Client: The target is a protein listed as Toxin: MSEKFYILSEAADQDLEDIFNFTLDKFGFDQAERYLLEIDLVFQNLIVHLELGKRRNEIKENLYSFTKDNHVIFYRVLDNHIRIVRILHGSRDIPNYF

My starting nanobody, numbered sequentially along its chain, is: QVQLVESGGALVQPGGSLRLSCAASGFTSSIKAMRWYRQAPGKEREWVAAISLKIGFATYEDSVKGRFTISRDDARNTVYLQMNSLKPEDTAVYYCAAATQRSNLIGGPEELMDHWGQGTQVTVSS

The predicted pose of the binder on its target:
């Protein structure tokens, strides 16, 4: 059975660690754990529901975004998976990170 | 080259406990996540537990949640699977696997794992 999967770029991996640590510091372990699992579910849903993502070709070719709470997830769509490129806080100046 | 060696498999009675070890050697700095899988006779290999080595976050397949605990010892480059309240249906060969890329926290295809151990047999019976 084909399972949906994602790959984190090195930068997105660091973004996710930063998000976890920030949430841990501000809200405690339980909230940080919950948020991380929610983000994981979003990644898996984006493969299944391609209509959820917004095309961002004005930033880079074949780039998509999806907003989860205060974070914007940037990703590329490949044949059998998605590649998570960045996970940025919504207050950030997005072009500076690409 | 990364090598993984499982140990700790044994025959135990229902309700018993067992701790499996997966020792990693070689270029272990390339490893981003480690997982445990198991394969019962005549069945497909299935995911059991995973741990992200960067964050230390652990996830579990539903049937083992609350009974199994994955943990790590960074000093020994070893990941453990503590198995409590063992049942006959836990009988399987247990494999550890390592990935050099981060992927799904829960589940995901086996093809994401770059390195596999040889397996260790766990048998739960009276």
């Amino acid at each position: 059975m084909s399972e949906k999967f994602y790959i984190l770029s090195e930068a997105a991996d660091q973004d996710l660690e930063d998000i976890f640590n920030f949430t841990l510091d501000k809200f405690g372990f339980d909230q940080a754990e919950r948020y991380l699992l929610e983000i994981d579910l979003v990644f898996q849903n984006l493969i299944v529901h391609l209509e959820l993502g917004k095309r961002r070709n004005e930033i880079k070719e074949n780039l998509y975004s999806f907003t989860k709470d205060n974070h914007v997830i940037f990703y590329r769509v490949l044949d059998n998976h998605i590649r998570i490129v960045r996970i940025l806080h919504g207050s950030r100046d997005i072009p500076n990170y690409f | 080259q990364v090598q993984l060696v499982e140990s700790g498999g044994a025959l135990v009675q229902p309700g018993g406990s067992l701790r499996l070890s997966c020792a990693a050697s070689g270029f272990t700095s390339s490893i981003k996540a480690m997982r445990w899988y198991r394969q019962a006779p005549g069945k497909e290999r299935e995911w059991v537990a995973a741990i992200s080595l960067k964050i230390g976050f652990a996830t579990y397949e539903d049937s083992v949640k609350g009974r199994f605990t994955i943990s790590r010892d960074d000093a020994r480059n070893t990941v453990y699977l503590q198995m409590n309240s063992l049942k006959p249906e836990d009988t399987a060969v247990y494999y550890c696997a390592a990935a050099t890329q981060r992927s799904n926290l829960i589940g995901g295809p086996e093809e994401l794992m770059d390195h596999w151990g040889q397996g260790t047999q766990v048998t739960v019976s009276s």

Consultant: Every structure and outcome here reflects a computed prediction of the interface rather than a laboratory measurement.

Client: Can I order Leu105Ser without worrying about losing binding?

Consultant: No, predicted binding drops sharply. Leu105, in the binder's CDR3 loop, rests against the target's helical Leu36 and Asp40, and its backbone hydrogen-bonds to Asp40. With serine, the binder has no reliable placement. A small polar side chain probably cannot replace leucine's hydrophobic cover over the helix. The starting design remains the parent, meaning the best so far.

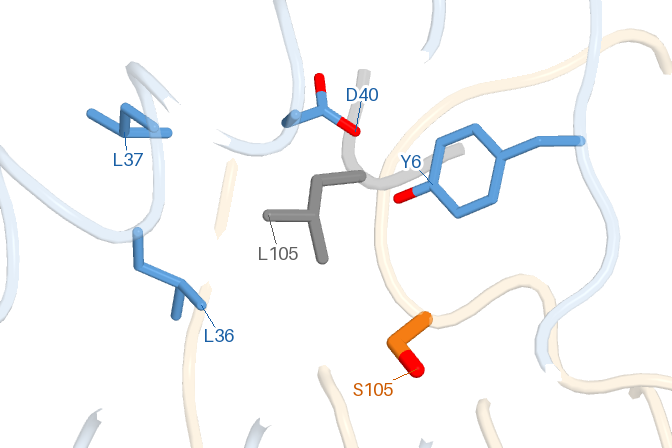
Leu105Ser is overlaid on the parent's pose, with the old side chain gray, the new one orange and target Tyr6, Leu36, Leu37 and Asp40 blue. In every panel, a dashed line is a polar contact in that particular model; the text follows the consensus of the predictions, so the two can differ.

Client: Does Asn104Val/Leu112Met make the binder stick better?

Consultant: No, it makes modelled binding far worse. In the parent's CDR3, Asn104 hydrogen-bonds to the target backbone at Lys4 and Tyr6, and both Asn104 and Leu112 touch target Phe5. This candidate finds no convincing binding arrangement. Valine's side chain cannot form those bonds, which may matter, but either mutation could be responsible.

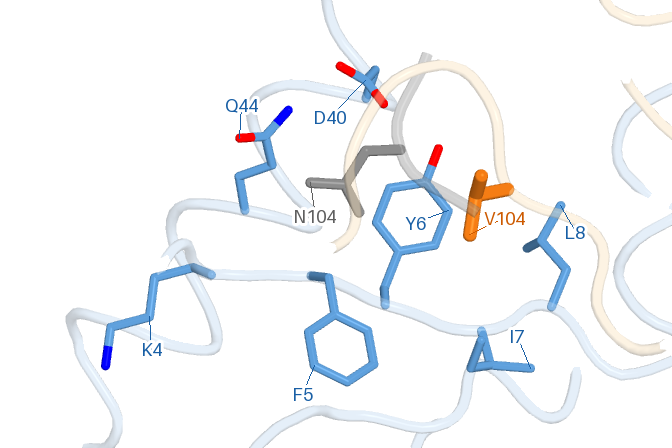
Asn104Val is overlaid on the parent's pose near target Lys4, Phe5 and Tyr6.

Client: What verdict would you give Ser103Thr?

Consultant: Neutral; predicted binding is about flat. Ser103 in CDR3 hydrogen-bonds with Tyr6 on a target strand. Threonine also has a hydroxyl and keeps the bond to Tyr6's backbone. The bond from its own backbone disappears, while one appears from binder Leu105 to Tyr6. That looks like an even trade, and the parent keeps serine.

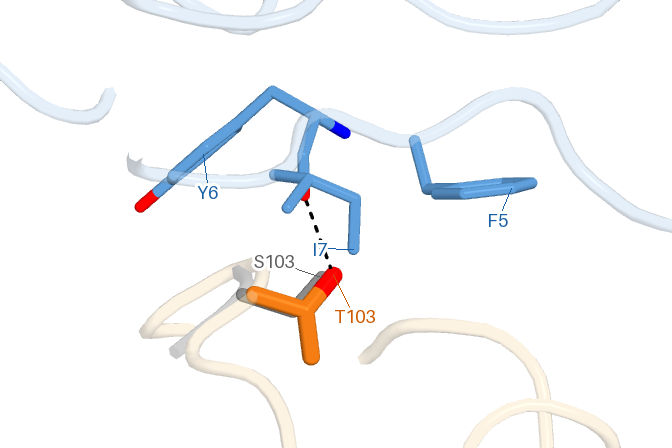
Ser103Thr is shown beside target Phe5, Tyr6 and Ile7.

Client: Is Pro109Phe expected to enhance or reduce affinity?

Consultant: It is expected to enhance it. Both residues at this CDR3 position lie against target Glu3 and Phe5, but an aromatic ring plausibly offers Phe5 a broader surface. Elsewhere, binder Lys32 gains a salt bridge to target Glu10, and binder Gly108 loses its backbone hydrogen bond to Glu3, so the benefit may not be wholly local. This candidate becomes the parent.

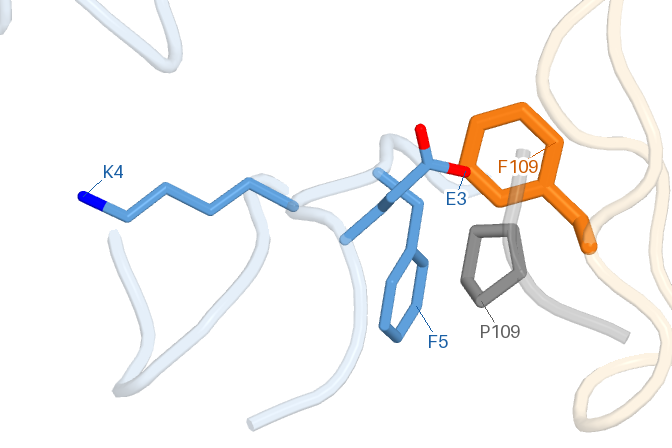
Pro109Phe is shown with target Glu3, Lys4 and Phe5.

Client: Is the binder improved by Lys54Arg/Asn104Ala?

Consultant: It appears not; computed binding worsens. In CDR2, arginine keeps lysine's hydrogen bond to target Gln14 and salt bridge to Glu17, and adds a bridge to Asp13. In CDR3, Ala104 still touches target Tyr6 but gives up the bond to its backbone and the contact with Phe5. Binder Gln101 also leaves target Ile7. The losses along the strand may outweigh the extra salt bridge, though neither mutation is tested alone.

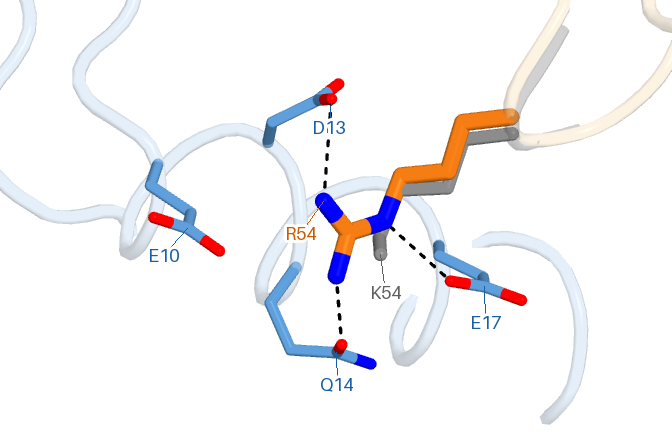
Lys54Arg is shown among target Glu10, Asp13, Gln14 and Glu17.

Client: Could Gln101Leu boost the binder's hold on the target?

Consultant: No, it is predicted to weaken it greatly. Gln101 in CDR3 leans on target Ile7, so leucine might seem a natural hydrophobic partner, yet no dependable complex emerges. That contact does not explain so large a loss. Perhaps glutamine's polar end suits an exposed spot or supports the loop's shape.

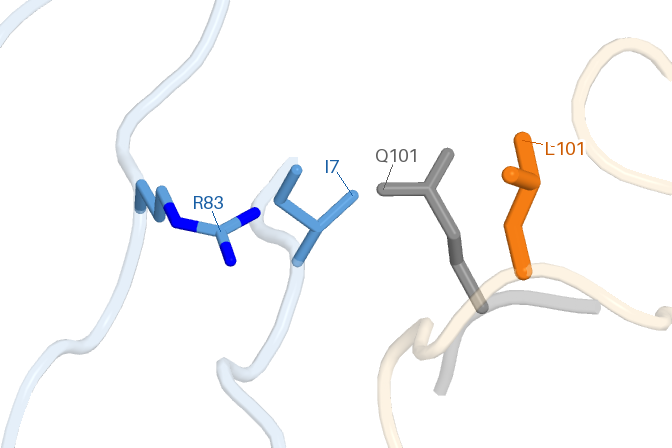
Gln101Leu is shown near target Ile7 and Arg83.

Client: Can I order Asn104Ser and expect to keep binding?

Consultant: No, binding is expected to drop. Serine hydrogen-bonds to target Tyr6 and Asp40, but lacks asparagine's bond to the Tyr6 backbone and its contact with Phe5. The neighbouring binder Ser103 also loses its backbone bond to Tyr6. I infer that polarity is not enough, and that the amide's reach and geometry fit this strand.

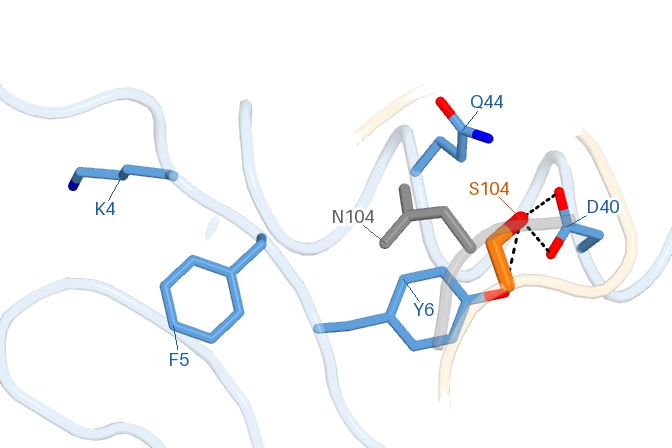
Asn104Ser is shown with target Phe5, Tyr6 and Asp40.

Client: Does Asn104Ile give tighter binding?

Consultant: No, predicted binding is far weaker. Isoleucine contacts target Leu16 and Phe43 in place of Phe5 and Tyr6. Its backbone bonds to Tyr6, but its side chain cannot, and binder Glu111 ends up near the like-charged target Glu3. The new hydrophobic contacts seem a poor exchange for asparagine's grip on the strand.

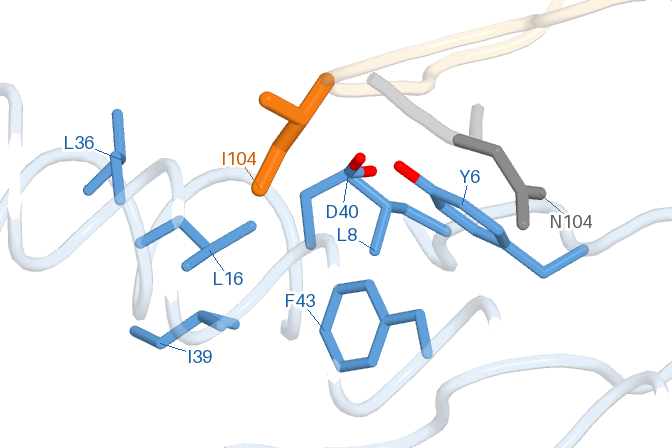
Asn104Ile is shown near target Tyr6, Leu16 and Phe43, with the parent overlaid on the new pose.

Client: What is your verdict on Ser103Ile/Phe109Lys?

Consultant: Unfavourable; modelled binding goes down steeply. Ile103 only grazes target Tyr6, where serine made a backbone hydrogen bond. Lys109 stays against target Glu3, without a salt bridge, and loses Phe5. Binder Asn104 also loses Phe5 and its bond to the Tyr6 backbone. Both mutations may loosen CDR3 from the strand, but I cannot divide the blame.

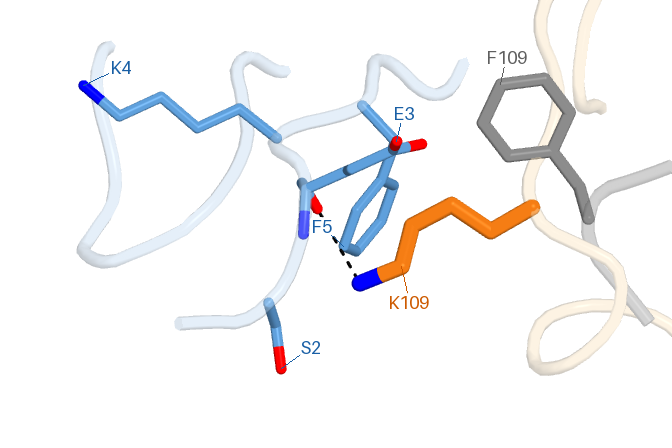
Phe109Lys is shown beside target Ser2, Glu3, Lys4 and Phe5.

Client: Should Arg102Ser be affinity-enhancing or affinity-reducing?

Consultant: It is expected to be strongly enhancing. Arg102 in CDR3 pairs backbone to backbone with target Leu8, packs against it and forms a salt bridge to Asp13. Serine keeps both Leu8 interactions and hydrogen-bonds to Asp13 instead. A short polar residue probably fits more easily where the target's strand and helix meet, and has less flexibility to surrender on binding. The parent now carries Arg102Ser/Pro109Phe.

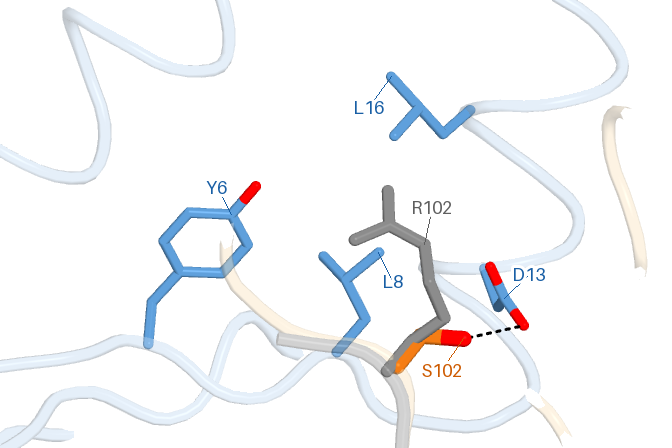
Arg102Ser is shown among target Tyr6, Leu8, Asp13 and Leu16.

Client: Is that parent improved by Ser103Ile/Glu111Lys?

Consultant: It appears not; predicted binding worsens. Glu111 in CDR3 only brushes target Ser2 and Glu3, and lysine finds no lasting partner despite its opposite charge. Ile103 trades the backbone bond to target Tyr6 for faint contact with Tyr6 and Ile7, while binder Leu105 picks up a bond to Tyr6. This pair alone cannot show which mutation matters.

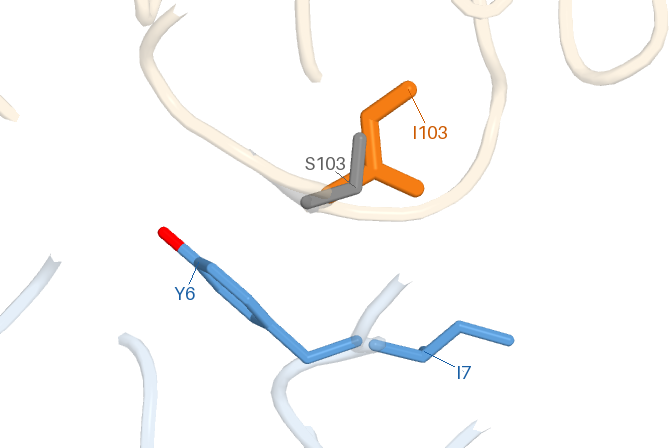
Ser103Ile, from Ser103Ile/Glu111Lys, is shown with target Tyr6 and Ile7.

Client: Could Ser103Ile alone boost binding?

Consultant: No, it reduces computed binding. The same contacts change: position 103 loses its bond to target Tyr6, and binder Leu105 gains one. Isoleucine is thus enough to cause a decline in this parent without Glu111Lys, possibly because its extra bulk earns so little packing.

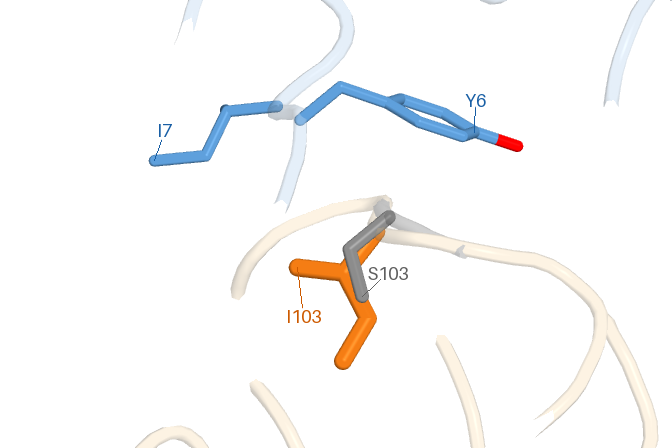
Ser103Ile alone is shown beside target Tyr6 and Ile7.

Client: Can I order Ile55Phe without risking binding?

Consultant: No, predicted binding falls a long way. Ile55 in CDR2 sits against target Leu16, Glu17, Phe20 and Leu36, a mostly hydrophobic helical patch. Phenylalanine touches the same residues, while binder Lys54 loses target Gln14 and gains a salt bridge to Asp13. The contacts hardly explain the size of the loss, but the ring may be too bulky for the patch.

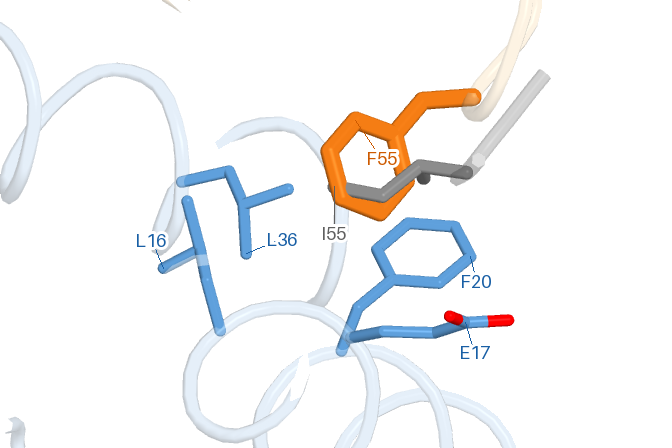
Ile55Phe is shown against target Leu16, Glu17, Phe20 and Leu36.

Client: Does Asn104Leu help the binder stick?

Consultant: No, it makes modelled binding much worse. Leucine resembles asparagine in size but has no amide to bond with the target backbone. It packs against target Leu16, Leu36 and Asp40, while binder Leu105 loses its Leu36 contact and Asp40 hydrogen bond. As with isoleucine, a hydrophobic side chain here seems to turn toward the helices and disturb its neighbours.

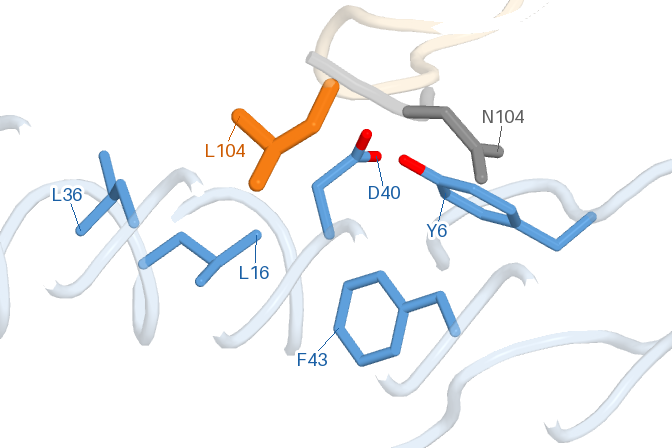
Asn104Leu is shown near target Tyr6, Leu16, Leu36 and Asp40, with the parent overlaid on the new pose.

Client: How would you judge Ala33Asp/Ser103Ile?

Consultant: Favourable; predicted binding goes up. Position 33 in CDR1 makes no sustained target contact as alanine or aspartate, and Ile103 again loses the bond to target Tyr6, merely skimming Tyr6 and Ile7. Since Ser103Ile alone harms this same parent, Ala33Asp makes the difference, at least alongside isoleucine. The contacts do not say why; an effect on loop shape is one guess. Both mutations pass into the parent.

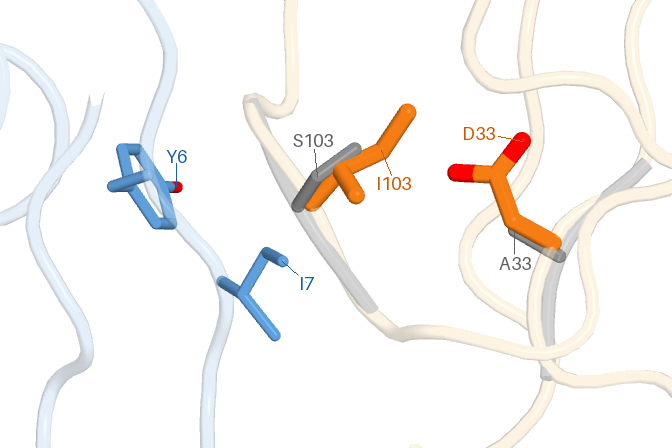
Ala33Asp/Ser103Ile is shown with target Tyr6 and Ile7.

Client: Is Ser102Gly/Asn104Ile expected to raise or lower affinity?

Consultant: It is expected to lower it severely. The parent's Ser102 hydrogen-bonds to target Asp13, and its Asn104 to the backbone of target Tyr6. Neither new side chain can do that, and the binder cannot be placed with confidence. Asn104Ile alone is already damaging in an earlier parent, so glycine's share is unclear.

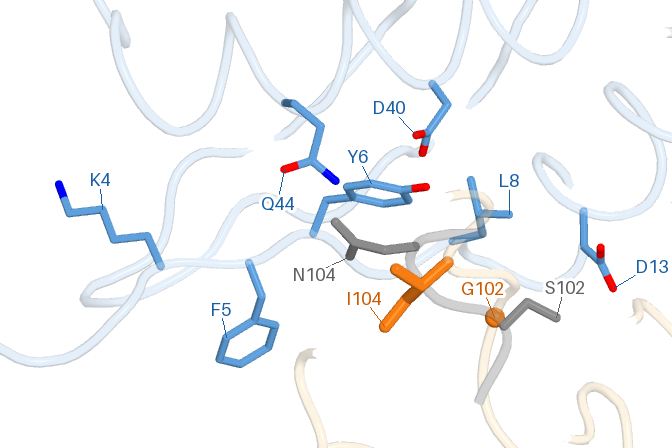
Ser102Gly/Asn104Ile is overlaid on the parent's pose near target Phe5, Tyr6, Leu8 and Asp13.

Client: Is the binder improved by Leu112Pro?

Consultant: It appears not; computed binding is far worse. Proline still touches target Phe5, as leucine does, and binder Phe109 and Glu110 even gain contacts with target Gln44 and Glu3, respectively. Nothing there accounts for the loss. Proline restricts the backbone and removes its hydrogen-bond donor, which may strain CDR3.

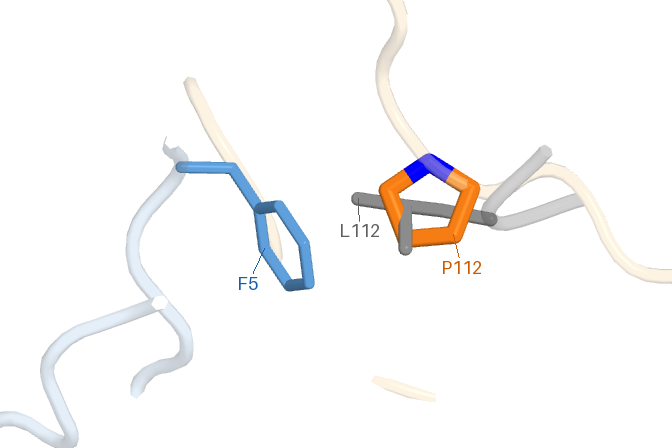
Leu112Pro is shown beside target Phe5.

Client: Could Ser102Lys boost affinity?

Consultant: No, it is predicted to reduce it. Lysine keeps the backbone pairing and packing with target Leu8, and replaces serine's hydrogen bond to Asp13 with a salt bridge. These are the contacts arginine makes, and both long, positive residues fare worse than serine. That suggests compact fit matters more here than charge pairing.

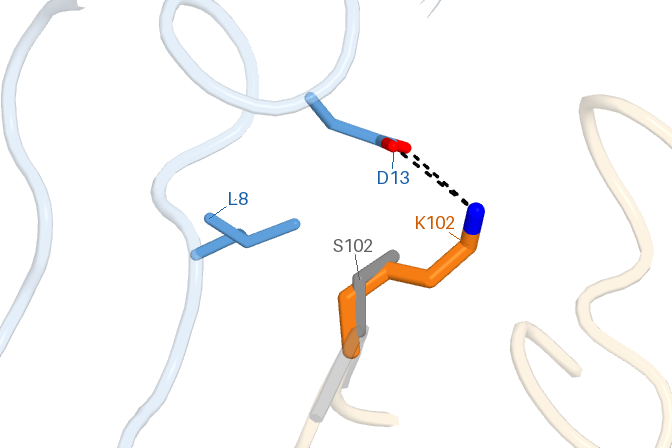
Ser102Lys is shown with target Leu8 and Asp13.

Client: Which candidate is best overall?

Consultant: The one carrying Ala33Asp/Arg102Ser/Ser103Ile/Pro109Phe, which is predicted to bind far better than the start and has a confidently modelled interface.

Its sequence is: QVQLVESGGALVQPGGSLRLSCAASGFTSSIKDMRWYRQAPGKEREWVAAISLKIGFATYEDSVKGRFTISRDDARNTVYLQMNSLKPEDTAVYYCAAATQSINLIGGFEELMDHWGQGTQVTVSS

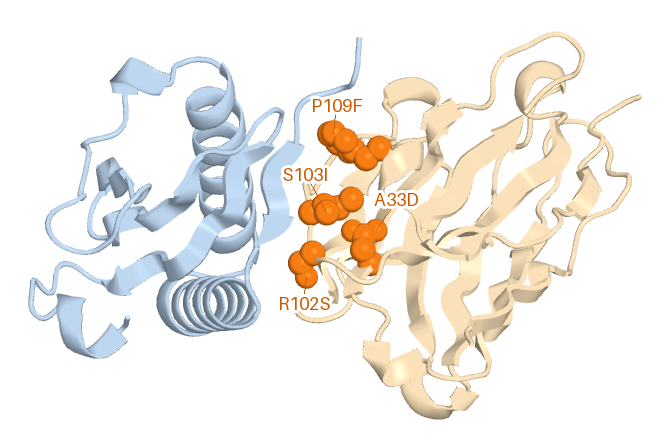
The whole final complex is shown with the target pale blue, the binder pale orange and the side chains that differ from the start as orange spheres.

Client: What does this target want from a binder?

Consultant: The predictions favour a CDR3 that follows the target strand from Phe5 to Leu8 with well-fitted polar residues. Binder Gln101 lies on target Ile7, a small Ser102 bonds to Leu8 and Asp13, and Asn104 offers its amide to the Tyr6 backbone.

Around these, they favour hydrophobic packing: binder Phe109 and Leu112 on target Phe5, and binder Leu105, Ile55 and Phe57 on the helical surface around target Leu36, although Phe57 is never varied. Binder Lys54 supplies a positive charge for target Glu17. Asp33 and Ile103 in the binder are supported only as a pair.

They argue against replacing the binder's Asn104, especially with something hydrophobic, and against long positive residues at 102, leucine at 101, serine at 105, phenylalanine at 55, proline at 112, or isoleucine at 103 without Asp33.